# Swapping side chains on a nanobody against a VOC family protein

The surface this nanobody covered on its target, a VOC family protein, had two neighbouring parts. One was a helical face beside an exposed strand edge, met mainly by CDR2 and the framework. The other was a patch of helix and sheet side chains, met by CDR3. All the structures and outcomes here were computed, so they are plausible predictions that no experiment has checked.

Target sequence: MSADFSPEFQAYGGWIAAAAIQQQDLFNEAVGSGTLQADLDARTLTGERGVLGGISLLGSFSELDQTWLWGWANPGFGPDAPAVAPTVAVREFGGQHGIAEFIADSPDLSGFPEPAQAAIKLAITAGAVLGGRGVWSTAINEGRGHVYLHVADEQLPLAGFDPIATPRLLMTAVSVFPSDHRQVVRGYFQNFGLQYDEAPDAIRGTAANGSVIVTSFDDHGRLGNVSVEPRT

Starting nanobody: QVQLQESGGGLVQAGGSLRLSCAASGRTISDYIMAWFRQTPGKEREFVAAINKTGRYTLYADSVKGRLTISRGNAKNTVSLQMNVLKPDDTAVYYCAAERLYGLRTEIYWGQGTQVTVSS

Modelled complex:
């Protein structure tokens, strides 16, 4: 059997996935597709739209040995270097919640069916631990690796609850983290502050503006239906 | 780089059935979530159904529950929407969509749409 993430990572990933993906989509739209220049000493990303601060080296992925290396463990930096010091919060979170992938200095992804996609799951979920606004990545070593930079700069917008996007976000999130569909829906509602009620076959959330989202689950606990009702 | 073309729309009496098809080209759909949306004039596009990459998981709008069935044929590079017990409220242009999370970016491709008209 191929490698898989720990149950603890999968539970956290499922809980954050929809909100993290939405924030990442908003980040990507705000920064655009143009070339950005990273300066880890200054902790900036610079492009045609201006300068973003508060970047940190979250981690890197090597295509050669298919391993992930967290920023706090990167031998190119001292442990207190400003470019990596913020990433220690991911390790602390991992320790508090028993998430082995957030504790190990260099997770081995070579056993996964798609190691590069496993690295992306690490980046997006760990970026969410740090909060902030999103993750930016670029190729390194002539395409044999990628670095992932977390961006904390508050001049970028935070995603708000978007009922139109909800069906798409939930479907994507359960596809990325399929082990517990109820956890995905619950996490989405919790992360956007919806009040919600759970029943054996449904979760019903109410947004602050009065919109109602009803999700229904099949006999196997899988998300089967979604409705979005505007406020009345 | 994915191009989608819907077919199978038309005029049908209430209670009738139609089968919509979406043929993909340029790239295989095996890595994509496939979905159907619909739109009536003057309204925002409405989610109808989605199916994951393997076909093991489906998601439906509550308004179509039990009447519409999404399926995919990865070998034929197609996705289908079987529409039963059609109602006048199902009248809309139906759009096929292909979506994947590629790296840190969501990619979405849309078809041109096919008209479904349900007469009372």
């Amino acid at each position: 059997m191929s490698a898989d993430f720990s149950p603890e990572f999968q539970a956290y990933g499922g809980w954050i996935a929809a909100a993290a993906i939405q924030q990442q989509d908003l980040f990507n739209e705000a920064v655009g597709s143009g070339t950005l220049q990273a300066d880890l000493d200054a902790r900036t990303l610079t492009g045609e739209r201006g300068v973003l601060g508060g970047i940190s080296l979250l981690g890197s992925f090597s295509e050669l040995d298919q391993t992930w290396l967290w920023g706090w463990a990167n031998p190119g930096f001292g442990p207190d270097a400003p470019a990596v010091a913020p990433t220690v919060a991911v390790r602390e979170f991992g320790g508090q919640h028993g998430i082995a992938e957030f504790i190990a200095d260099s997770p081995d992804l070579s056993g996964f069916p798609e190691p590069a996609q496993a690295a992306i799951k690490l980046a997006i979920t760990a970026g969410a631990v740090l909060g902030g606004r999103g993750v930016w990545s670029t190729a390194i070593n002539e395409g044999r690796g990628h670095v992932y930079l977390h961006v904390a700069d508050e001049q970028l917008p935070l995603a708000g609850f978007d009922p139109i996007a909800t069906p798409r976000l939930l479907m994507t999130a359960v596809s990325v983290f399929p082990s517990d569909h109820r956890q995905v829906v619950r996490g989405y509602f919790q992360n956007f502050g919806l009040q919600y009620d759970e029943a054996p076959d449904a979760i019903r959330g109410t947004a602050a503006n009065g919109s109602v989202i009803v999700t229904s689950f099949d006999d196997h606990g899988r998300l089967g239906n979604v409705s979005v009702e505007p406020r009345t | 780089q994915v191009q989608l073309q819907e077919s199978g729309g038309g005029l049908v009496q209430a209670g009738g059935s139609l089968r919509l098809s979406c043929a993909a080209s340029g790239r295989t759909i095996s890595d994509y979530i496939m979905a159907w949306f619909r739109q009536t004039p003057g309204k925002e596009r409405e989610f109808v159904a989605a199916i994951n990459k393997t076909g093991r998981y489906t998601l439906y709008a509550d308004s179509v529950k039990g009447r519409l069935t999404i399926s995919r044929g990865n070998a034929k590079n197609t996705v289908s929407l079987q529409m039963n017990v059609l109602k006048p409220d199902d009248t809309a242009v139906y759009y096929c969509a292909a979506e994947r999370l590629y790296g840190l970016r969501t990619e979405i491709y849309w078809g041109q749409g096919t008209q479904v008209t349900v007469s009372s």

Residues are numbered sequentially along each chain, without an antibody numbering scheme. At the start, the binder's Ile33, Ala50 and Leu59 gathered around the target's Met171, while the backbone of binder Tyr60 and Asp62 hydrogen-bonded to the target strand at Gly224 and Val226. In CDR3, Glu99 paired with target Arg168, and Leu104 through Thr106 lay along the target helix carrying Gln24, Asp25 and Asn28. Each candidate was built on the running best and compared with it.

## Candidate 1: T106E

T106E was expected to reduce affinity sharply. The binder's Thr106, in CDR3, had formed a hydrogen bond with the target's Asp25, and with glutamate there the model could not place the nanobody reliably. Threonine's hydroxyl can donate a hydrogen bond to a carboxylate, whereas glutamate is longer and brings a negative charge of its own. Repulsion from Asp25 was therefore a likely cause. The starting design remained the running best.

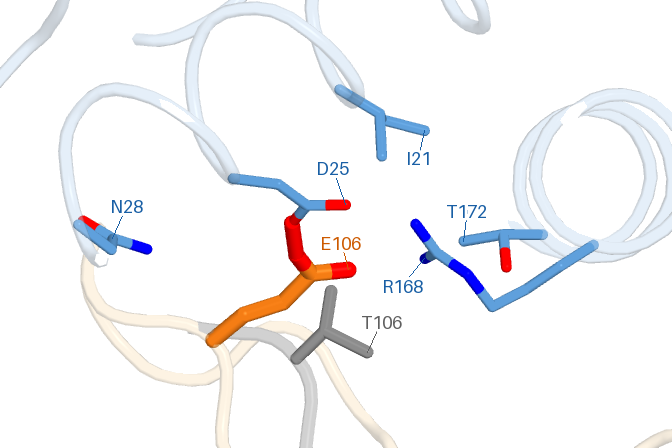
T106E beside target Ile21, Asp25, Asn28, Arg168 and Thr172, with the old side chain in gray, the new one in orange and the target's residues in blue. In every panel, a dashed line is a polar contact in that particular model; a bond that most other predictions lack is treated as absent in the text.

## Candidate 2: L101Q and L104F

With the CDR3 swaps L101Q and L104F, the candidate ranked far lower. Binder Leu101 had only grazed the target's Ile21 and Val176. Leu104 had been more involved, nestling against target Gln24, Val135 and Tyr148 while its backbone hydrogen-bonded to Asn28.

No dependable binding mode emerged for the variant. Glutamine put a polar amide beside nonpolar residues, and phenylalanine's rigid ring may have been too bulky for leucine's space, but the two effects could not be separated. Neither swap was kept.

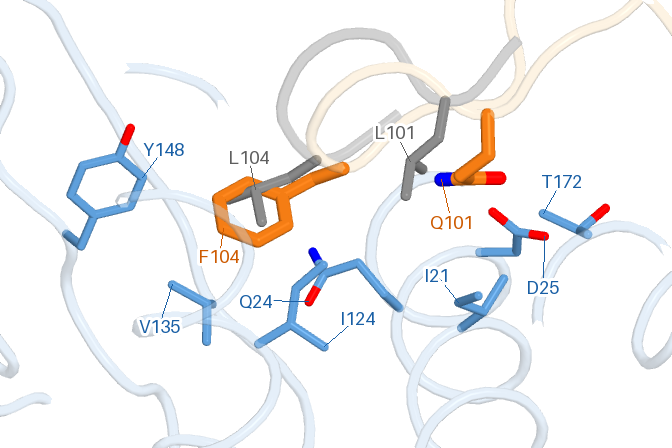
L101Q and L104F among target Ile21, Gln24, Asp25, Ile124, Val135, Tyr148 and Thr172.

## Candidate 3: L59E

Predicted affinity fell steeply with L59E. The binder's Leu59, in CDR2, had bridged the target's Met171 and the stretch from Leu223 to Val226, right beside the backbone pairing between the two proteins. The glutamate variant had no well-defined position on the target. Burying a carboxylate among methionine, leucine and valine means stripping away its water with little in return, which probably explained the result. Leu59 stayed.

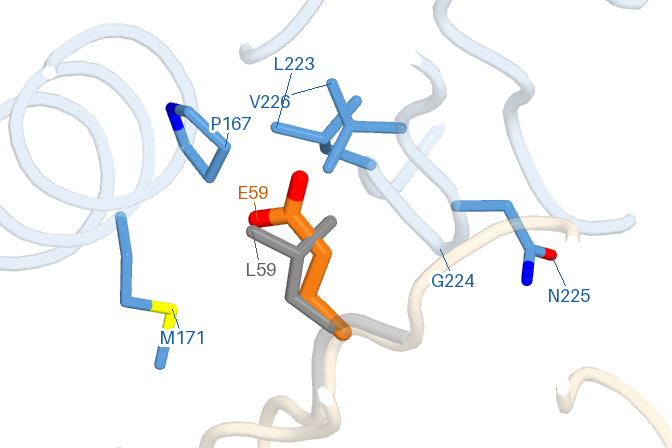
L59E, with the variant laid onto the earlier design's pose, near target Pro167, Met171 and Leu223 through Val226.

## Candidate 4: E99L

E99L gave a candidate that was expected to be a stronger binder. Glu99, in the binder's CDR3, had rested against the target's Arg168, formed a salt bridge with it and hydrogen-bonded to Thr172. Leucine gave all of that up and merely brushed Thr172. Further along the loop, binder Leu104 gained contact with target Ile120.

A salt bridge looks valuable, but both charges must shed water to form it, so its net benefit can be small. Removing the glutamate may also have let CDR3 settle more closely, as the new Leu104 contact suggested. This candidate became the running best.

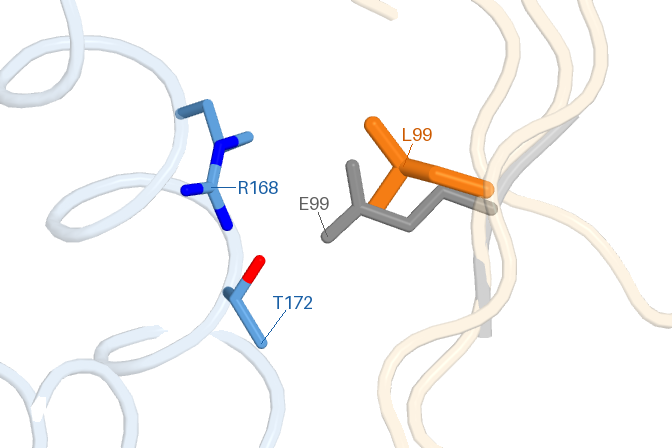
E99L next to target Arg168 and Thr172.

## Candidate 5: R105I

The R105I candidate ranked much lower than the running best. The binder's Arg105, in CDR3, had leaned on the target's Asn28, and the isoleucine version yielded no trustworthy complex. Arginine is long and flexible, with a tip that is comfortable in water, so it may have suited this polar spot better than a short hydrophobic side chain. The Asn28 contact alone did not account for so large a change. Arg105 was retained.

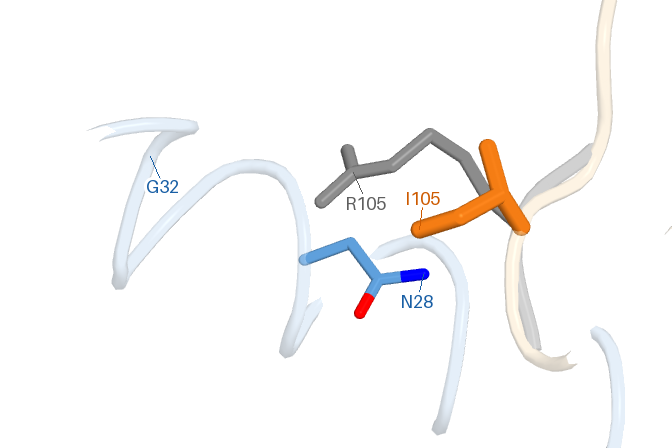
R105I alongside target Asn28 and Gly32.

## Candidate 6: T28S and G103E

Together, T28S and G103E were expected to enhance affinity. Binder position 28, in CDR1, made no lasting contact with the target as either threonine or serine. Position 103, in CDR3, only skimmed the target's Ile120 as either glycine or glutamate. The new contact appeared elsewhere, with binder Ile33 now reaching target Ser175.

These contacts did not really explain the gain. Replacing glycine can restrict a loop's flexibility, which might have helped, but neither swap was tested alone. Both joined E99L in the running best.

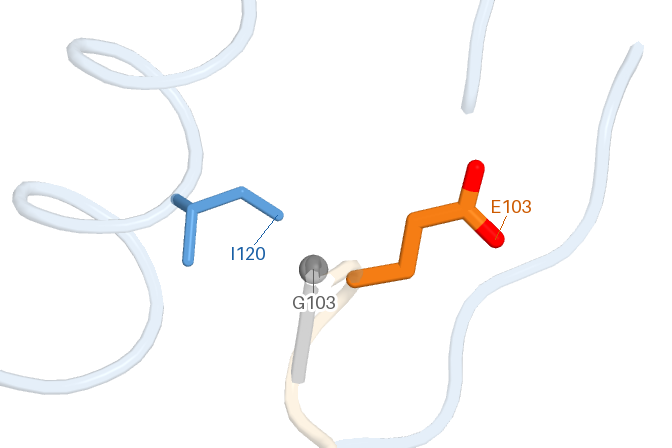
G103E near target Ile120.

## Candidate 7: L104R

L104R was expected to make a much weaker binder. By now the binder's Leu104 sat among the target's Gln24, Ile120, Val135 and Tyr148, with its backbone still bonded to Asn28. With arginine, the model failed to settle on a bound arrangement. This mostly hydrophobic pocket offered no acidic partner among those residues, and arginine's length and charge both seemed poorly suited to it. The swap was discarded.

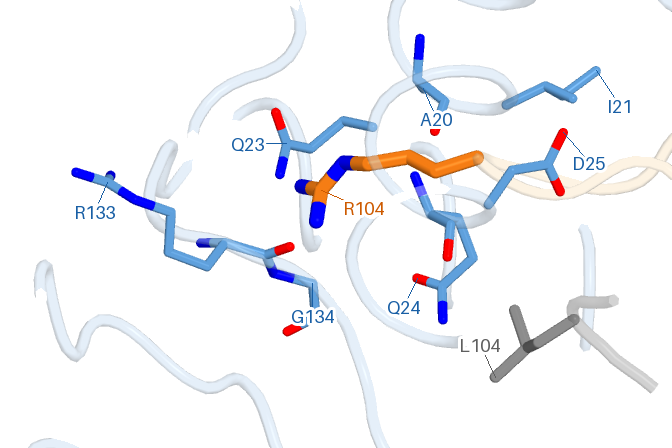
L104R, with the variant superimposed on the earlier design's pose, near target Ala20, Ile21, Gln23, Gln24, Asp25, Arg133 and Gly134.

## Candidate 8: Y57G and L104I

Combining Y57G with L104I brought a large decrease in predicted affinity. Binder Tyr57, in CDR2, had by this stage been covering the target's Met171, Val174, His181 and Arg222, and glycine left only a faint touch on Met171. Ile104 preserved leucine's pocket contacts and the backbone hydrogen bond to target Asn28, although binder Leu101 lost the hold it had acquired on target Ile21.

The emptied space at position 57 was the more obvious suspect. Still, isoleucine branches closer to the backbone than leucine and could have shifted CDR3, so neither swap could be singled out. Both were dropped.

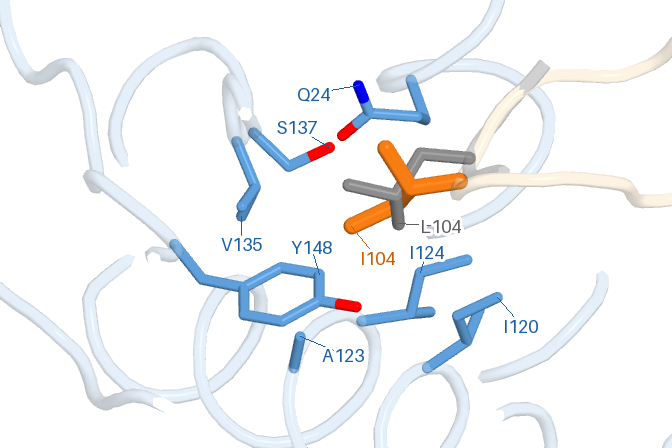
L104I surrounded by target Gln24, Ile120, Ala123, Ile124, Val135, Ser137 and Tyr148.

## Candidate 9: L104E

With L104E, the design ranked far below the running best. Binder Leu104's contacts with target Gln24, Ile120, Val135 and Tyr148 gave way to a complex too uncertain to interpret. Since arginine had also fared badly on its own, the sign of the charge was unlikely to be the issue. The pocket apparently preferred an uncharged, nonpolar occupant, and leucine stayed.

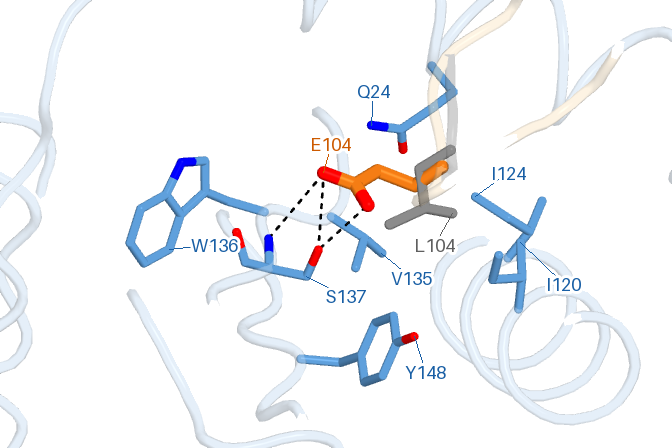
L104E amid target Gln24, Ile120, Ile124, Val135, Trp136, Ser137 and Tyr148.

## Candidate 10: Y57F and T106V

The pairing of Y57F and T106V was expected to reduce affinity greatly. Each swap removed a hydroxyl while roughly preserving shape. Binder Tyr57 had lain against target Met171, Val174, His181 and Arg222, and binder Thr106 had been bonding to target Asp25 through both its side chain and its backbone.

The variant could not be positioned with any certainty. Valine cannot make threonine's side-chain hydrogen bond, which offered a plausible explanation, but a contribution from Phe57 could not be excluded. The running best was unchanged.

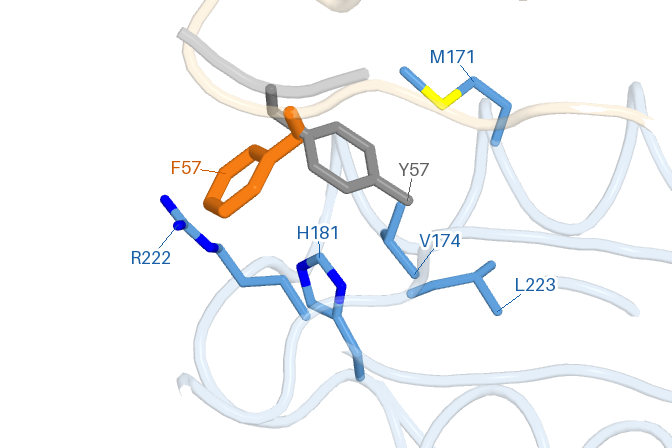
Y57F facing target Met171, Val174, His181, Arg222 and Leu223.

## Candidate 11: I33T and L99E

A far weaker binder was predicted when I33T was combined with L99E. In CDR1, binder Ile33 had contacted target Met171 and Ser175, whereas the smaller, more polar threonine reached only Met171. Restoring binder Glu99 replaced leucine's glancing contact with the original salt bridge to target Arg168 and hydrogen bond to Thr172.

Recovering those polar interactions did not rescue the candidate, in keeping with the earlier comparison at position 99. How much of the decline came from Thr33 remained unknown. Ile33 and Leu99 were kept.

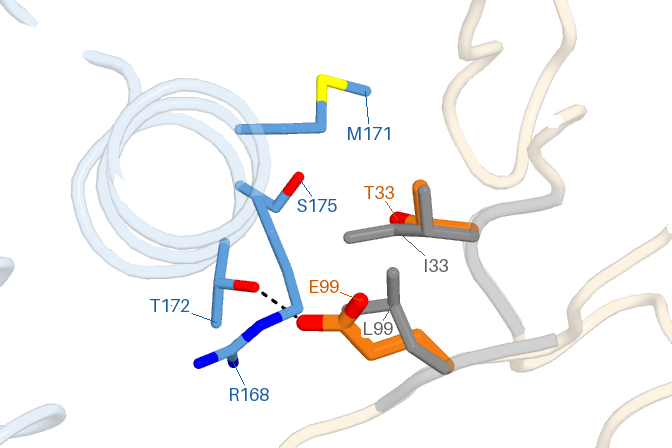
I33T and L99E with target Arg168, Met171, Thr172 and Ser175.

## Candidate 12: A50R and N52Y

Predicted affinity dropped markedly with the CDR2 swaps A50R and N52Y. Binder Ala50 had sat directly against the target's Met171, with Asn52 at the fringe of the same residue. Both replacements were much larger, one was charged, and the model found no convincing way to seat the variant. Crowding around Met171 was a reasonable inference, though either swap could have caused it. Neither went forward.

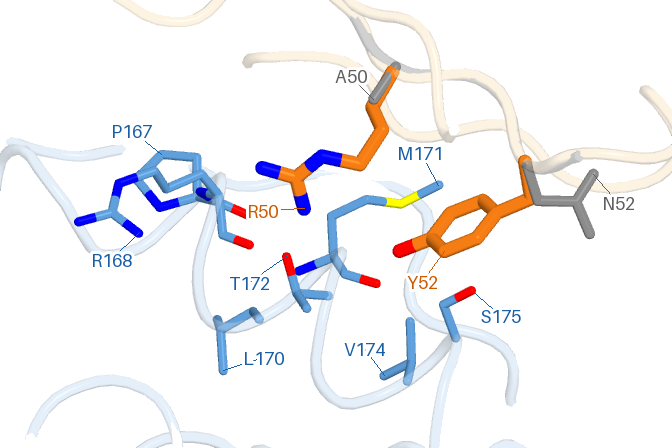
A50R and N52Y, with the variant laid onto the earlier design's pose, near target Pro167, Arg168, Leu170, Met171, Thr172, Val174 and Ser175.

## Candidate 13: Y57M

The Y57M candidate ranked higher than the running best. Like the tyrosine before it, binder Met57 contacted the target's Met171, Val174 and His181, but it exchanged Arg222 for Leu223. A flexible, nonpolar side chain can follow a surface that a flat ring fits less closely, and the move toward Leu223 suggested a better hydrophobic match. The position evidently did not need an aromatic ring. Y57M was added to the running best.

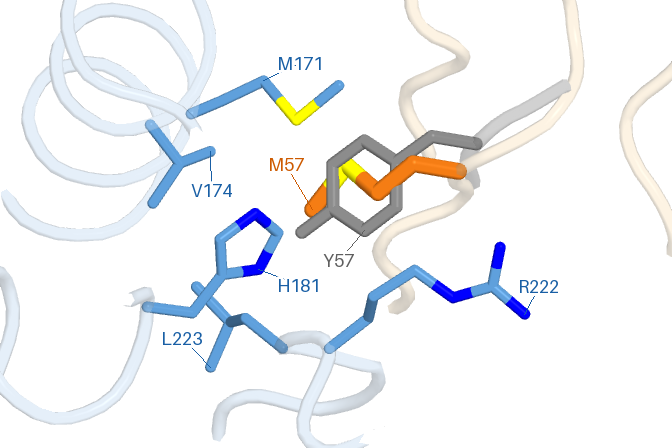
Y57M against target Met171, Val174, His181, Arg222 and Leu223.

## Candidate 14: R105L

R105L was expected to lower affinity substantially. Binder Leu105 still rested on the target's Asn28, as arginine had. However, binder Thr106 lost its backbone hydrogen bond to target Asp25, and binder Ile33 lost contact with target Ser175.

Those losses suggested that the nanobody had shifted on the surface. With both isoleucine and leucine faring poorly, arginine's length or charge seemed to support the interface in a way that simply touching Asn28 did not. Arg105 remained.

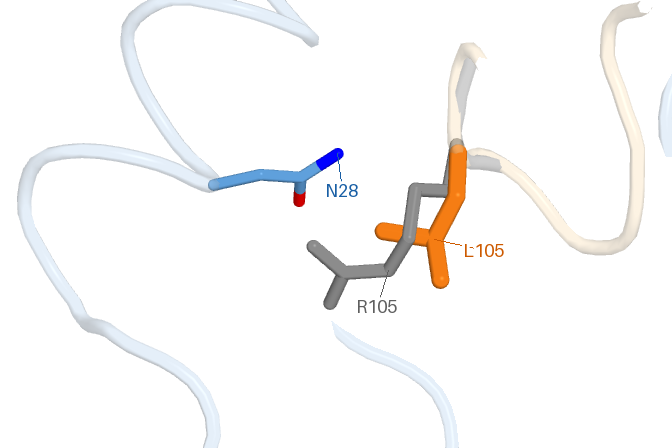
R105L beside target Asn28.

## Candidate 15: I33P and I108L

I33P together with I108L ranked far lower. Binder Ile33 had lain against target Met171 and Ser175, while Ile108, in CDR3, had made only marginal contact with target Arg168. The variant's placement was unreliable. Proline shortens the side chain's reach, constrains the backbone and removes an amide hydrogen, so it looked the more disruptive swap, but it was not tested separately. Both swaps were left out.

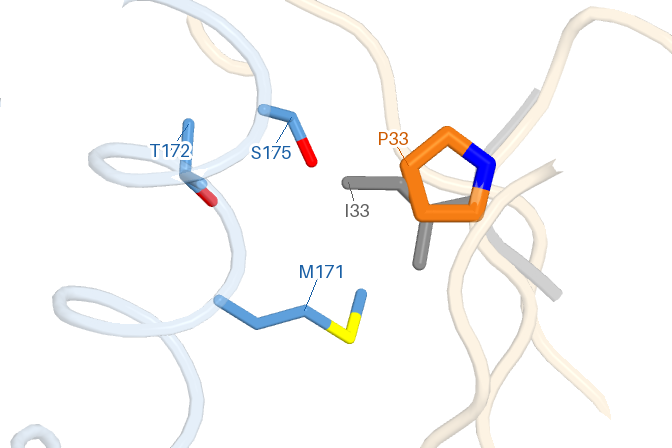
I33P near target Met171, Thr172 and Ser175.

## The best design

Candidate 13 was the best overall, carrying T28S, Y57M, E99L and G103E. It was expected to be a much stronger binder than the starting nanobody, and its interface was modelled with confidence.

Final nanobody: QVQLQESGGGLVQAGGSLRLSCAASGRSISDYIMAWFRQTPGKEREFVAAINKTGRMTLYADSVKGRLTISRGNAKNTVSLQMNVLKPDDTAVYYCAALRLYELRTEIYWGQGTQVTVSS

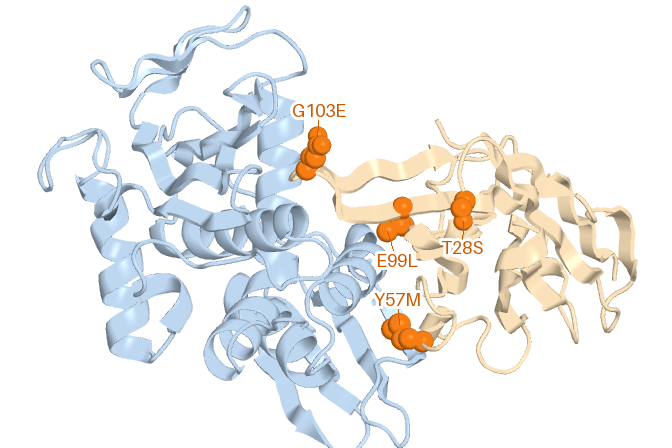
The whole final complex, with the target in pale blue, the binder in pale orange and the side chains that differ from the start as orange spheres.

## What this target wants from a binder

The predictions favored close, nonpolar packing around the target's Met171, supplied by the binder's Ile33, small Ala50, flexible Met57 and Leu59. Next to that cluster, binder Phe47 met target Pro167 and Val226, and the backbone of binder Tyr60 and Asp62 paired with the target's strand edge. These framework contacts persisted from start to finish, although no swap tested them.

In CDR3, the predictions favored leucine at position 104, which in the final design filled the pocket formed by target Gln24, Ile120, Ile124, Val135 and Tyr148. Nearby, Leu101 covered target Ile21 and Val176. The polar face of the target helix was best served by binder Arg105 against Asn28 and by Thr106 hydrogen-bonding to Asp25. At position 99, leucine was preferred to glutamate despite the lost salt bridge.

The clearest things to avoid, according to the predictions, were glutamate at binder position 59 or 106, either charge at 104, and leucine or isoleucine at 105. Extra bulk at 50 and 52, threonine or proline at 33, and glycine at 57 also looked unfavorable, though that evidence came only from paired swaps.